# Nanobody design against 2-amino-4-hydroxy-6-hydroxymethyldihydropteridine diphosphokinase

Target, the enzyme from a Xanthomonadales bacterium: MTTATTTEPRYLLLLGSNSSPERKLDLAVAGLRRRFEGLQLSQREQSRAREGGDAPDYINQAALIRSELAPAALKLALRELEKDLGRRRPSPDPLLCPIDIDLIAQIEPRPVAFAPEDLADPVARRLCGELIGDLLPVLRGL

Starting nanobody (VHH), numbered sequentially along the chain: DVQLVESGGGLVQPGGSLRLSCAASESIFSKKPMAWYRQGPGEQRELVAVILSDGSTAYADSVKGRFTISRDNAKNMVYLLMSNLRPEDTAVYYCNRGELGPWGQGTQVTVSS

Computed backbone of the complex, before any changes:
């Protein structure tokens, strides 16, 4: 049950791909839209792969969604979406990430950081900041 | 408030099957997720399976390939089909709508060799 004073939790996600990234992000966004309410998207930004070596550049995109799922159940659903889009664990090619959908934080009803290390990256900060503005420093200080 | 009533548990042999049912007192058609949890003796309640309004599903690793969650929105029902049951599946099983709302009494599943 949802009322005007009670809202579904709101979650911040960070999407990434370095394997046909525009296409994979399009598919991930479509998957999120089918599964969750309130989808909002940042722009996309290219970045260099953290692992170095010959890994292709990433394209990243932040997203907001609403869901009544608790964080553990939400992670399980997101992991299944990654699998549907070609993600394997362990990866058959360590240089390629077909899709990565990280649960970064809960924004509502209150801020809770789940992956503060991801917000150390300037690209992640810019993209997430587009969606959550003044809450970005709050999440980084948690 | 949503009331959830679990049923369909029982005593079953290893390798056997059971279908659990969860009756909701209100419609679950408003794009709400539904989930099954279980709690073994002396253990914390753990997530087993999730089904979203679009029918997509996800499962805990311990049950993947053996359990199937489904829903019938016309009947306000959620189901858990359990196959190839093992003694470690022995638990009280609960359905719930995410983390919101109260827990029902659950339904006992006992897998005994």
């Amino acid at each position: 049950m949802t009322t005007a004073t009670t809202t579904e939790p709101r979650y911040l996600l960070l999407l990434g791909s370095n394997s046909s990234p525009e296409r994979k992000l399009d598919l991930a966004v479509a998957g999120l839209r089918r599964r969750f309410e309130g989808l909002q998207l940042s722009q996309r930004e290219q970045s260099r792969a953290r692992e170095g070596g010959d890994a292709p550049d990433y394209i990243n995109q932040a997203a907001l969604i609403r869901s009544e799922l608790a964080p553990a159940a939400l992670k399980l659903a997101l992991r299944e979406l990654e699998k549907d889009l070609g993600r394997r664990r362990p990866s058959p090619d360590p240089l390629l990430c077909p899709i990565d959908i990280d649960l970064i934080a809960q924004i509502e009803p209150r801020p809770v950081a789940f992956a503060p290390e991801d917000l150390a990256d300037p690209v992640a900060r810019r993209l997430c900041g587009e969606l959550i503005g003044d809450l970005l420093p709050v999440l980084r200080g948690l | 408030d949503v009331q959830l009533v679990e049923s369909g548990g029982g005593l079953v042999q290893p390798g056997g099957s059971l279908r659990l049912s969860c009756a909701a007192s209100e419609s679950i058609f408003s794009k709400k997720p539904m989930a099954w949890y279980r709690q073994g003796p002396g253990e914390q309640r753990e997530l087993v399976a999730v089904i979203l309004s679009d029918g997509s599903t996800a499962y805990a690793d311990s049950v993947k390939g053996r359990f199937t969650i489904s829903r019938d929105n016309a009947k306000n029902m959620v189901y858990l089909l359990m196959s190839n049951l093992r003694p470690e599946d022995t638990a009280v099983y609960y359905c719930n709508r995410g983390e919101l709302g109260p827990w029902g009494q659950g339904t006992q599943v006992t897998v005994s060799s």

All structures and outcomes here are computed predictions, not laboratory measurements.

## Trial 1: K31H + A58Y

With K31H + A58Y, the nanobody is predicted to bind worse than the starting design. In the starting binder, Lys31 in CDR1 has no stable contact, while Ala58 in CDR2 rests against the target's helical Leu76 and Glu80. The variant cannot be placed reliably. Tyrosine may be too large there, but neither mutation is tested alone.

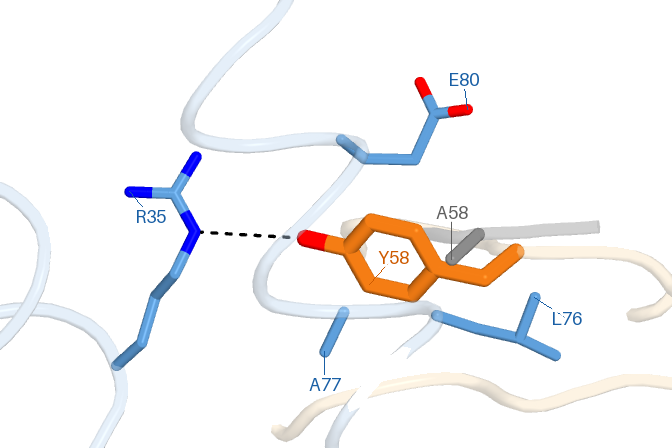
A58Y beside target Leu76, Ala77 and Glu80, with the old side chain gray, the new one orange and target residues blue. These views use one predicted model apiece and draw its polar contacts as dashes; only those that persist from model to model count as bonds in the text.

## Trial 2: K32G + L52G

K32G + L52G is also predicted to bind worse. The binder's Lys32 forms salt bridges with target Glu8 and Glu68, and its Leu52 lies against target Arg35, Phe36 and Leu69. Glycines remove both the charge and the nonpolar bulk, which may explain why no dependable pose emerges.

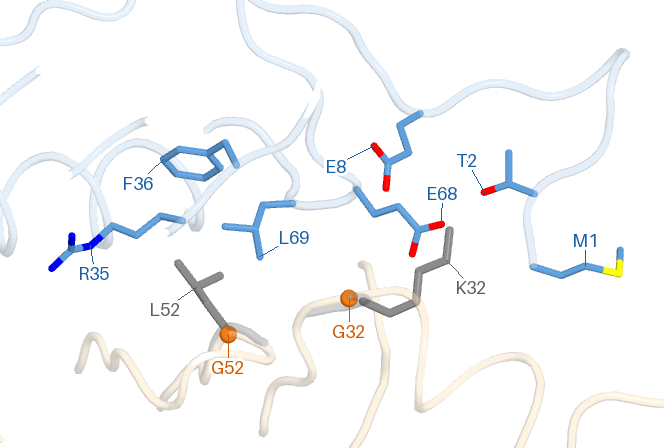
K32G + L52G laid onto the earlier pose, near target Glu8, Arg35, Phe36, Glu68 and Leu69.

## Trial 3: L100R

L100R, in CDR3, is predicted to bind better and becomes the running best. Old and new side chains both lean on target Glu68, but a positive charge plausibly suits this acidic loop better. Elsewhere, binder Ser56 gains a hydrogen bond to target Arg35, and binder Lys64 loses a like-charge encounter with target Lys83.

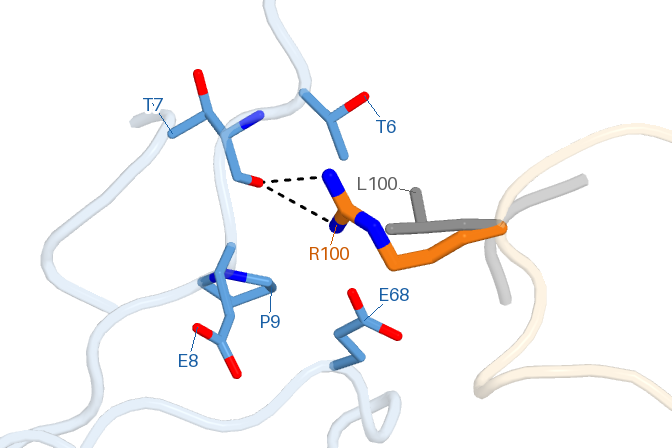
L100R with target Glu8, Pro9 and Glu68.

## Trial 4: S53L + Y59H

Adding S53L + Y59H gives a design predicted to bind better, and both mutations carry forward. In CDR2, Ser53 only grazes target Arg34 and Arg35, whereas leucine settles against Arg35, Phe36 and Glu37. Binder residue 59 just brushes target Leu76 either way. Binder Gly98 gains a backbone hydrogen bond with target Ala70, though Lys64 again approaches target Lys83. The added packing is a plausible, unisolated cause.

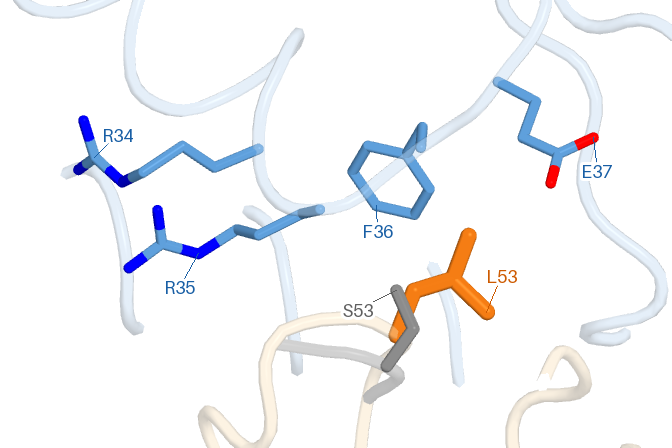
S53L with target Arg34, Arg35, Phe36 and Glu37.

## Trial 5: D54L + S56G

The pair D54L + S56G is predicted to bind far worse than the running best. The binder's Asp54 sits against target Arg34 and Arg35, and its Ser56 hydrogen-bonds to Arg35. The variant has no reliable pose, perhaps because these arginines lose an acidic partner and a hydroxyl together.

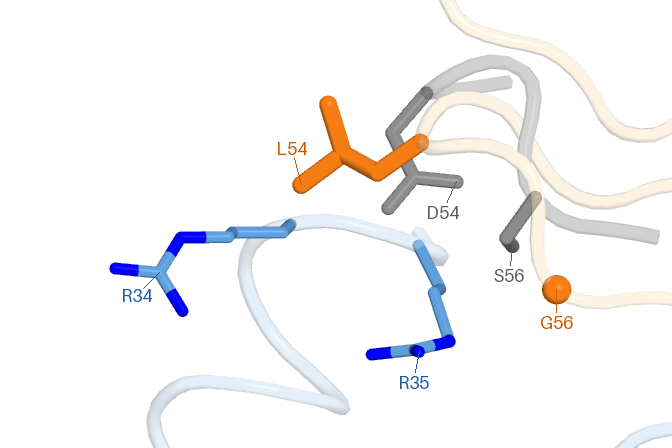
D54L + S56G beside target Arg34 and Arg35.

## Trial 6: P33A + G98R

For P33A + G98R, the prediction is far worse binding. Binder residue 33 stays against target Leu69. In CDR3, Arg98 trades glycine's backbone hydrogen bond with target Ala70 for a salt bridge with Glu68. Binder Lys32 and Arg100 lose their packing on target Glu68 and Pro9, respectively, so the new ion pair seems insufficient compensation.

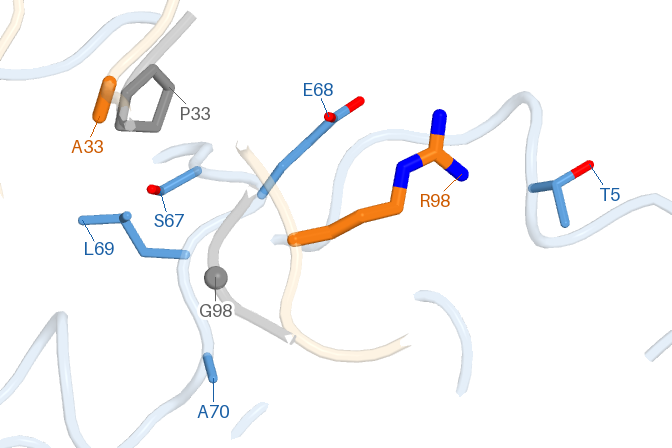
P33A + G98R near target Glu68, Leu69 and Ala70.

## Trial 7: G98N

On its own, G98N is predicted to bind worse. The backbone hydrogen bond to target Ala70 disappears, and the asparagine hardly reaches Glu68. The binder also loses Lys32's salt bridge with target Glu8 and Arg100's contact with target Pro9, apparently getting little in return.

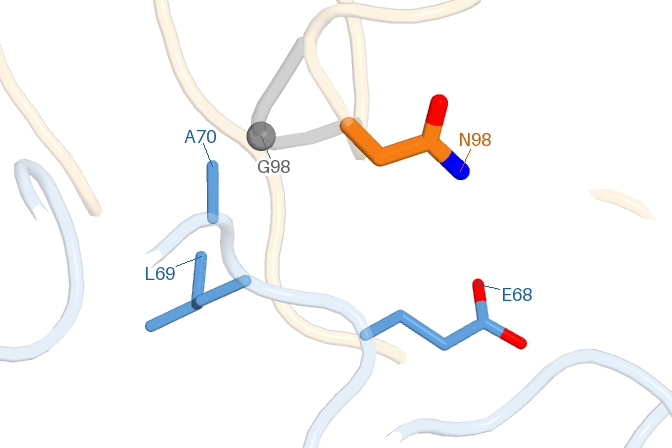
G98N with target Glu68, Leu69 and Ala70.

## Trial 8: H59Q + R97S

H59Q + R97S is predicted to bind about as well as the running best, and is not kept. Binder residue 59 remains marginal to target Leu76. Serine gives up Arg97's salt bridge with target Glu68, but binder Arg100 forms one instead, suggesting that the arginines can cover for each other. Binder Lys32 loses contacts with target Glu8 and Glu68, and Gly98 its bond to Ala70, without evident net cost.

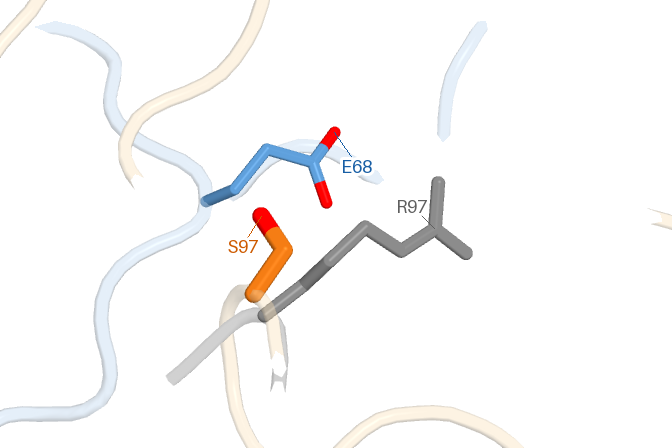
R97S beside target Glu68.

## Trial 9: G98R

G98R alone is predicted to bind worse. The arginine packs and pairs with target Glu68, but the backbone bond to Ala70 goes, as does binder Arg100's contact with target Pro9. The drop is smaller than in trial 6, suggesting that replacing the rigid Pro33 adds its own cost there.

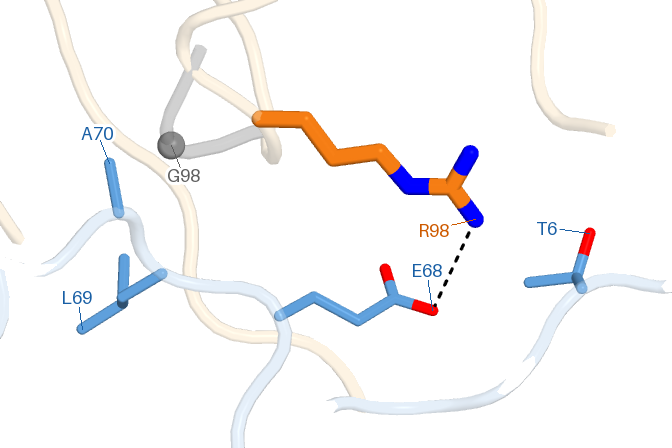
G98R near target Glu68, Leu69 and Ala70.

## Trial 10: G98N + G101D

Together, G98N + G101D are predicted to bind far better, making a new running best. Asn98 gives up the backbone bond to target Ala70 and packs against Glu68. Binder Pro33 also reaches that glutamate, while Arg97 loses its salt bridge to it. Comparison with trial 7 shows that Asp101 makes the difference, yet it has no stable target contact. The contacts leave this unexplained; replacing a flexible glycine may help shape CDR3.

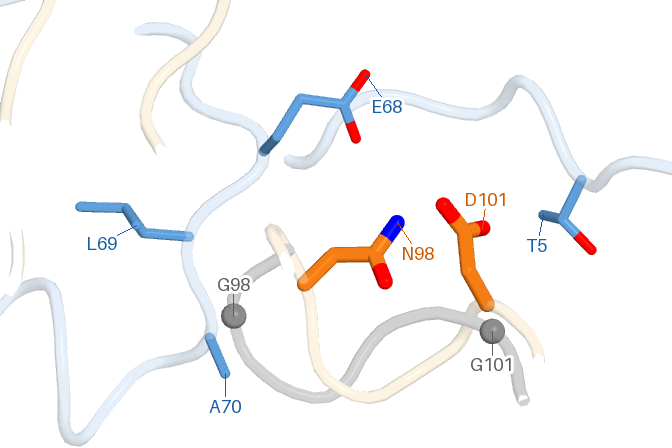
G98N + G101D with target Glu68, Leu69 and Ala70.

## Trial 11: L52V + L53N

L52V + L53N is predicted to bind better still, and both join the running best. The smaller Val52 keeps target Arg35 but releases Phe36 and Ala77. Where Leu53 only packs, Asn53 hydrogen-bonds to target Glu37 and to Arg35's backbone, using both its side chain and main chain. Binder Leu47 and Val50 gain packing on the target helix, at Ala72 and at Ala73 and Leu76, respectively.

Binder Pro33 leaves target Glu68, and Asp54 loses a salt bridge with Arg35. Better polar pairing and closer helix packing may outweigh these losses, though the mutations' shares are unknown.

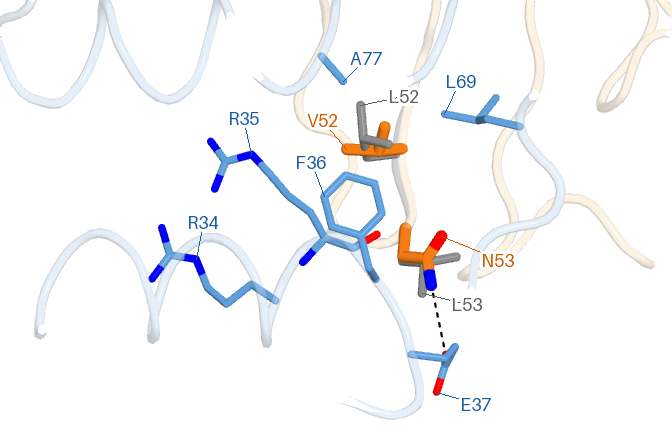
L52V + L53N with target Arg35, Phe36, Glu37 and Ala77.

## Trial 12: N98K

With N98K, the design is predicted to bind far worse. Binder Asn98 hydrogen-bonds to target Glu68 in the running best. The lysine variant docks differently, with Lys98 pairing with target Asp118 and lying near the like-charged target Arg50. As with arginine earlier, a long cation seems a poor fit here despite the nearby acid.

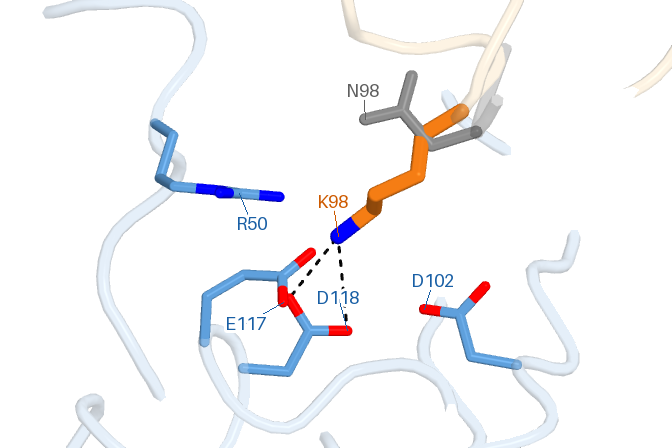
N98K near target Arg50 and Asp118, with the old binder laid onto the new pose.

## Trial 13: D54N + H59Y

D54N + H59Y is predicted to bind worse. Asn54 still rests on target Arg34 and Arg35 but lacks the salt bridge that Asp54 now makes with Arg34. Binder residue 59 still only skims target Leu76, and Val50 loses target Ala73 and Ala77. The missing charge is a likely, though unisolated, cause.

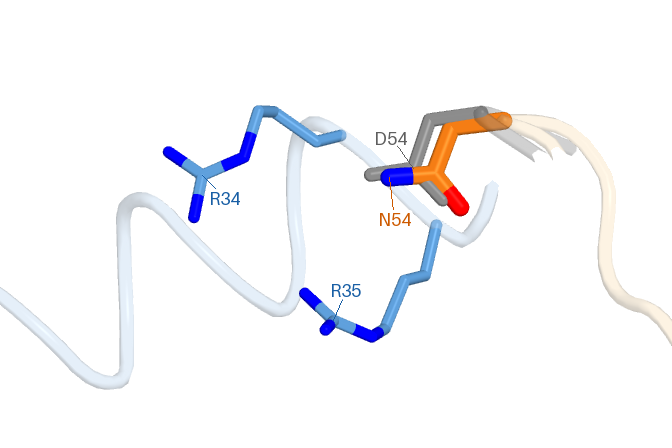
D54N beside target Arg34 and Arg35.

## Trial 14: D54S

The single mutation D54S is predicted to bind far worse. Serine loses the salt bridge and scarcely reaches either target arginine, and neighboring binder Asn53 loses its packing and main-chain hydrogen bond with target Arg35. New contacts from binder Pro33 to target Glu68 and Lys64 to Glu80 do not compensate. Aspartate appears to anchor this part of CDR2 through both charge and reach.

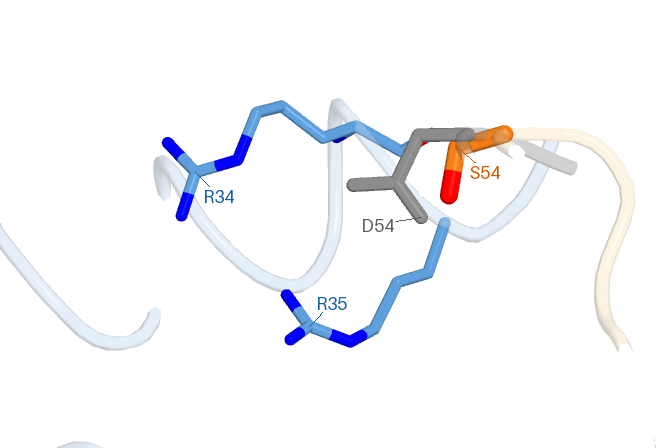
D54S beside target Arg34 and Arg35.

## Trial 15: V50I + D54L

Far worse binding is predicted for V50I + D54L, which yields no trustworthy pose. Binder Val50 nestles among target Leu69, Ala73, Leu76 and Ala77, where isoleucine might be crowded. However, leucine also removes Asp54's salt bridge with target Arg34, which could account for the result by itself.

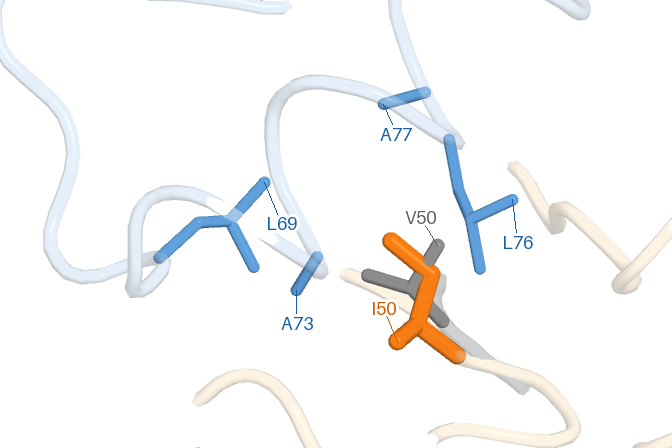
V50I among target Leu69, Ala73, Leu76 and Ala77.

## Trial 16: R97I + N98L

R97I + N98L is likewise predicted to bind far worse. Binder Arg97 lies against target Glu68, and Asn98 hydrogen-bonds to it. The variant cannot be positioned with confidence, plausibly because two hydrocarbon side chains offer the carboxylate no polar partner.

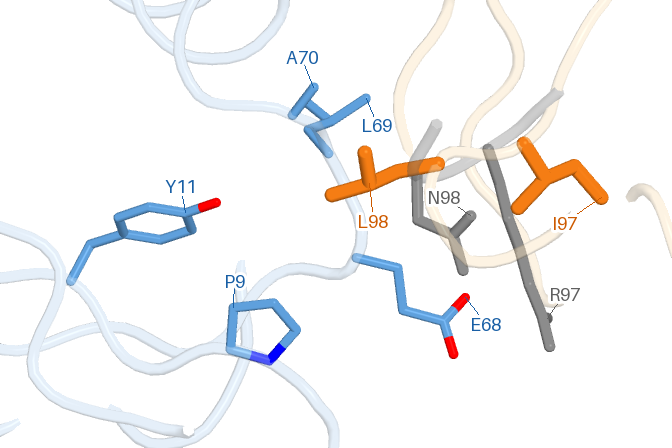
R97I + N98L near target Pro9, Glu68 and Ala70.

## Trial 17: N53D + N98T

With N53D + N98T, predicted binding is far worse. Asp53 loses asparagine's hydrogen bonds and only grazes target Arg35; its side chain cannot donate such bonds and may repel Glu37. Thr98 drops the hydrogen bond to target Glu68. Binder Lys32 gains a salt bridge with that glutamate as Arg100 loses one. Either mutation could be responsible.

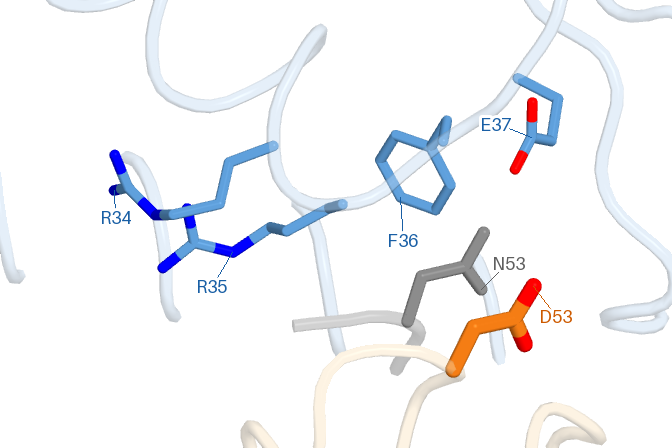
N53D with target Arg34, Arg35, Phe36 and Glu37.

## The final design

The overall best comes from trial 11 and carries L52V + S53N + Y59H + G98N + L100R + G101D relative to the start. It has a confidently modelled interface and is predicted to bind far better than the starting nanobody.

Final sequence: DVQLVESGGGLVQPGGSLRLSCAASESIFSKKPMAWYRQGPGEQRELVAVIVNDGSTAHADSVKGRFTISRDNAKNMVYLLMSNLRPEDTAVYYCNRNERDPWGQGTQVTVSS

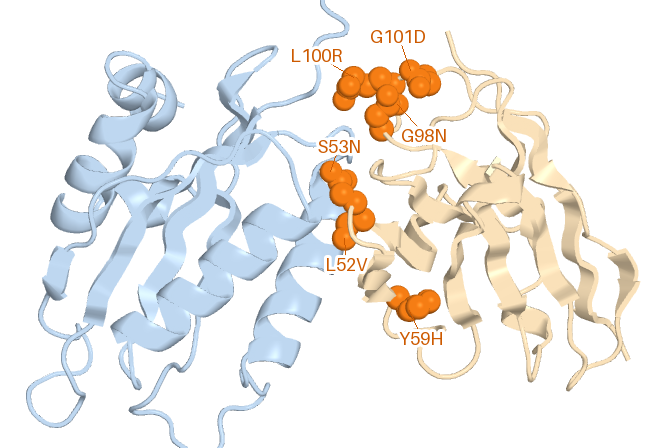
The final complex, with the target pale blue, the binder pale orange and side chains that differ from the start as orange spheres.

## What this target wants from a binder

At target Arg34, Arg35 and Glu37, the predictions favor a polar CDR2: acidic Asp54, with Asn53 and Ser56 supplying hydrogen bonds beside a compact Val52. Every variant replacing Asp54 is predicted to bind worse.

Target Leu69 and the helix face from Ala72 to Glu80 are met by modest nonpolar side chains, namely binder Pro33, Leu47, Val50 and Ala58. Framework Asp61 adds a salt bridge with target Arg79. Enlarging positions 50 or 58 finds no support, although each is tested only alongside another mutation.

Around target Glu68, the predictions favor Arg100 for charge pairing and Asn98 for hydrogen bonding, the latter only when accompanied by Asp101. They disfavor lysine or arginine at 98, a hydrophobic pair at 97 and 98, and stripping the side chains from 32 and 52 together. An extra salt bridge is no guarantee of better predicted binding when it displaces existing contacts.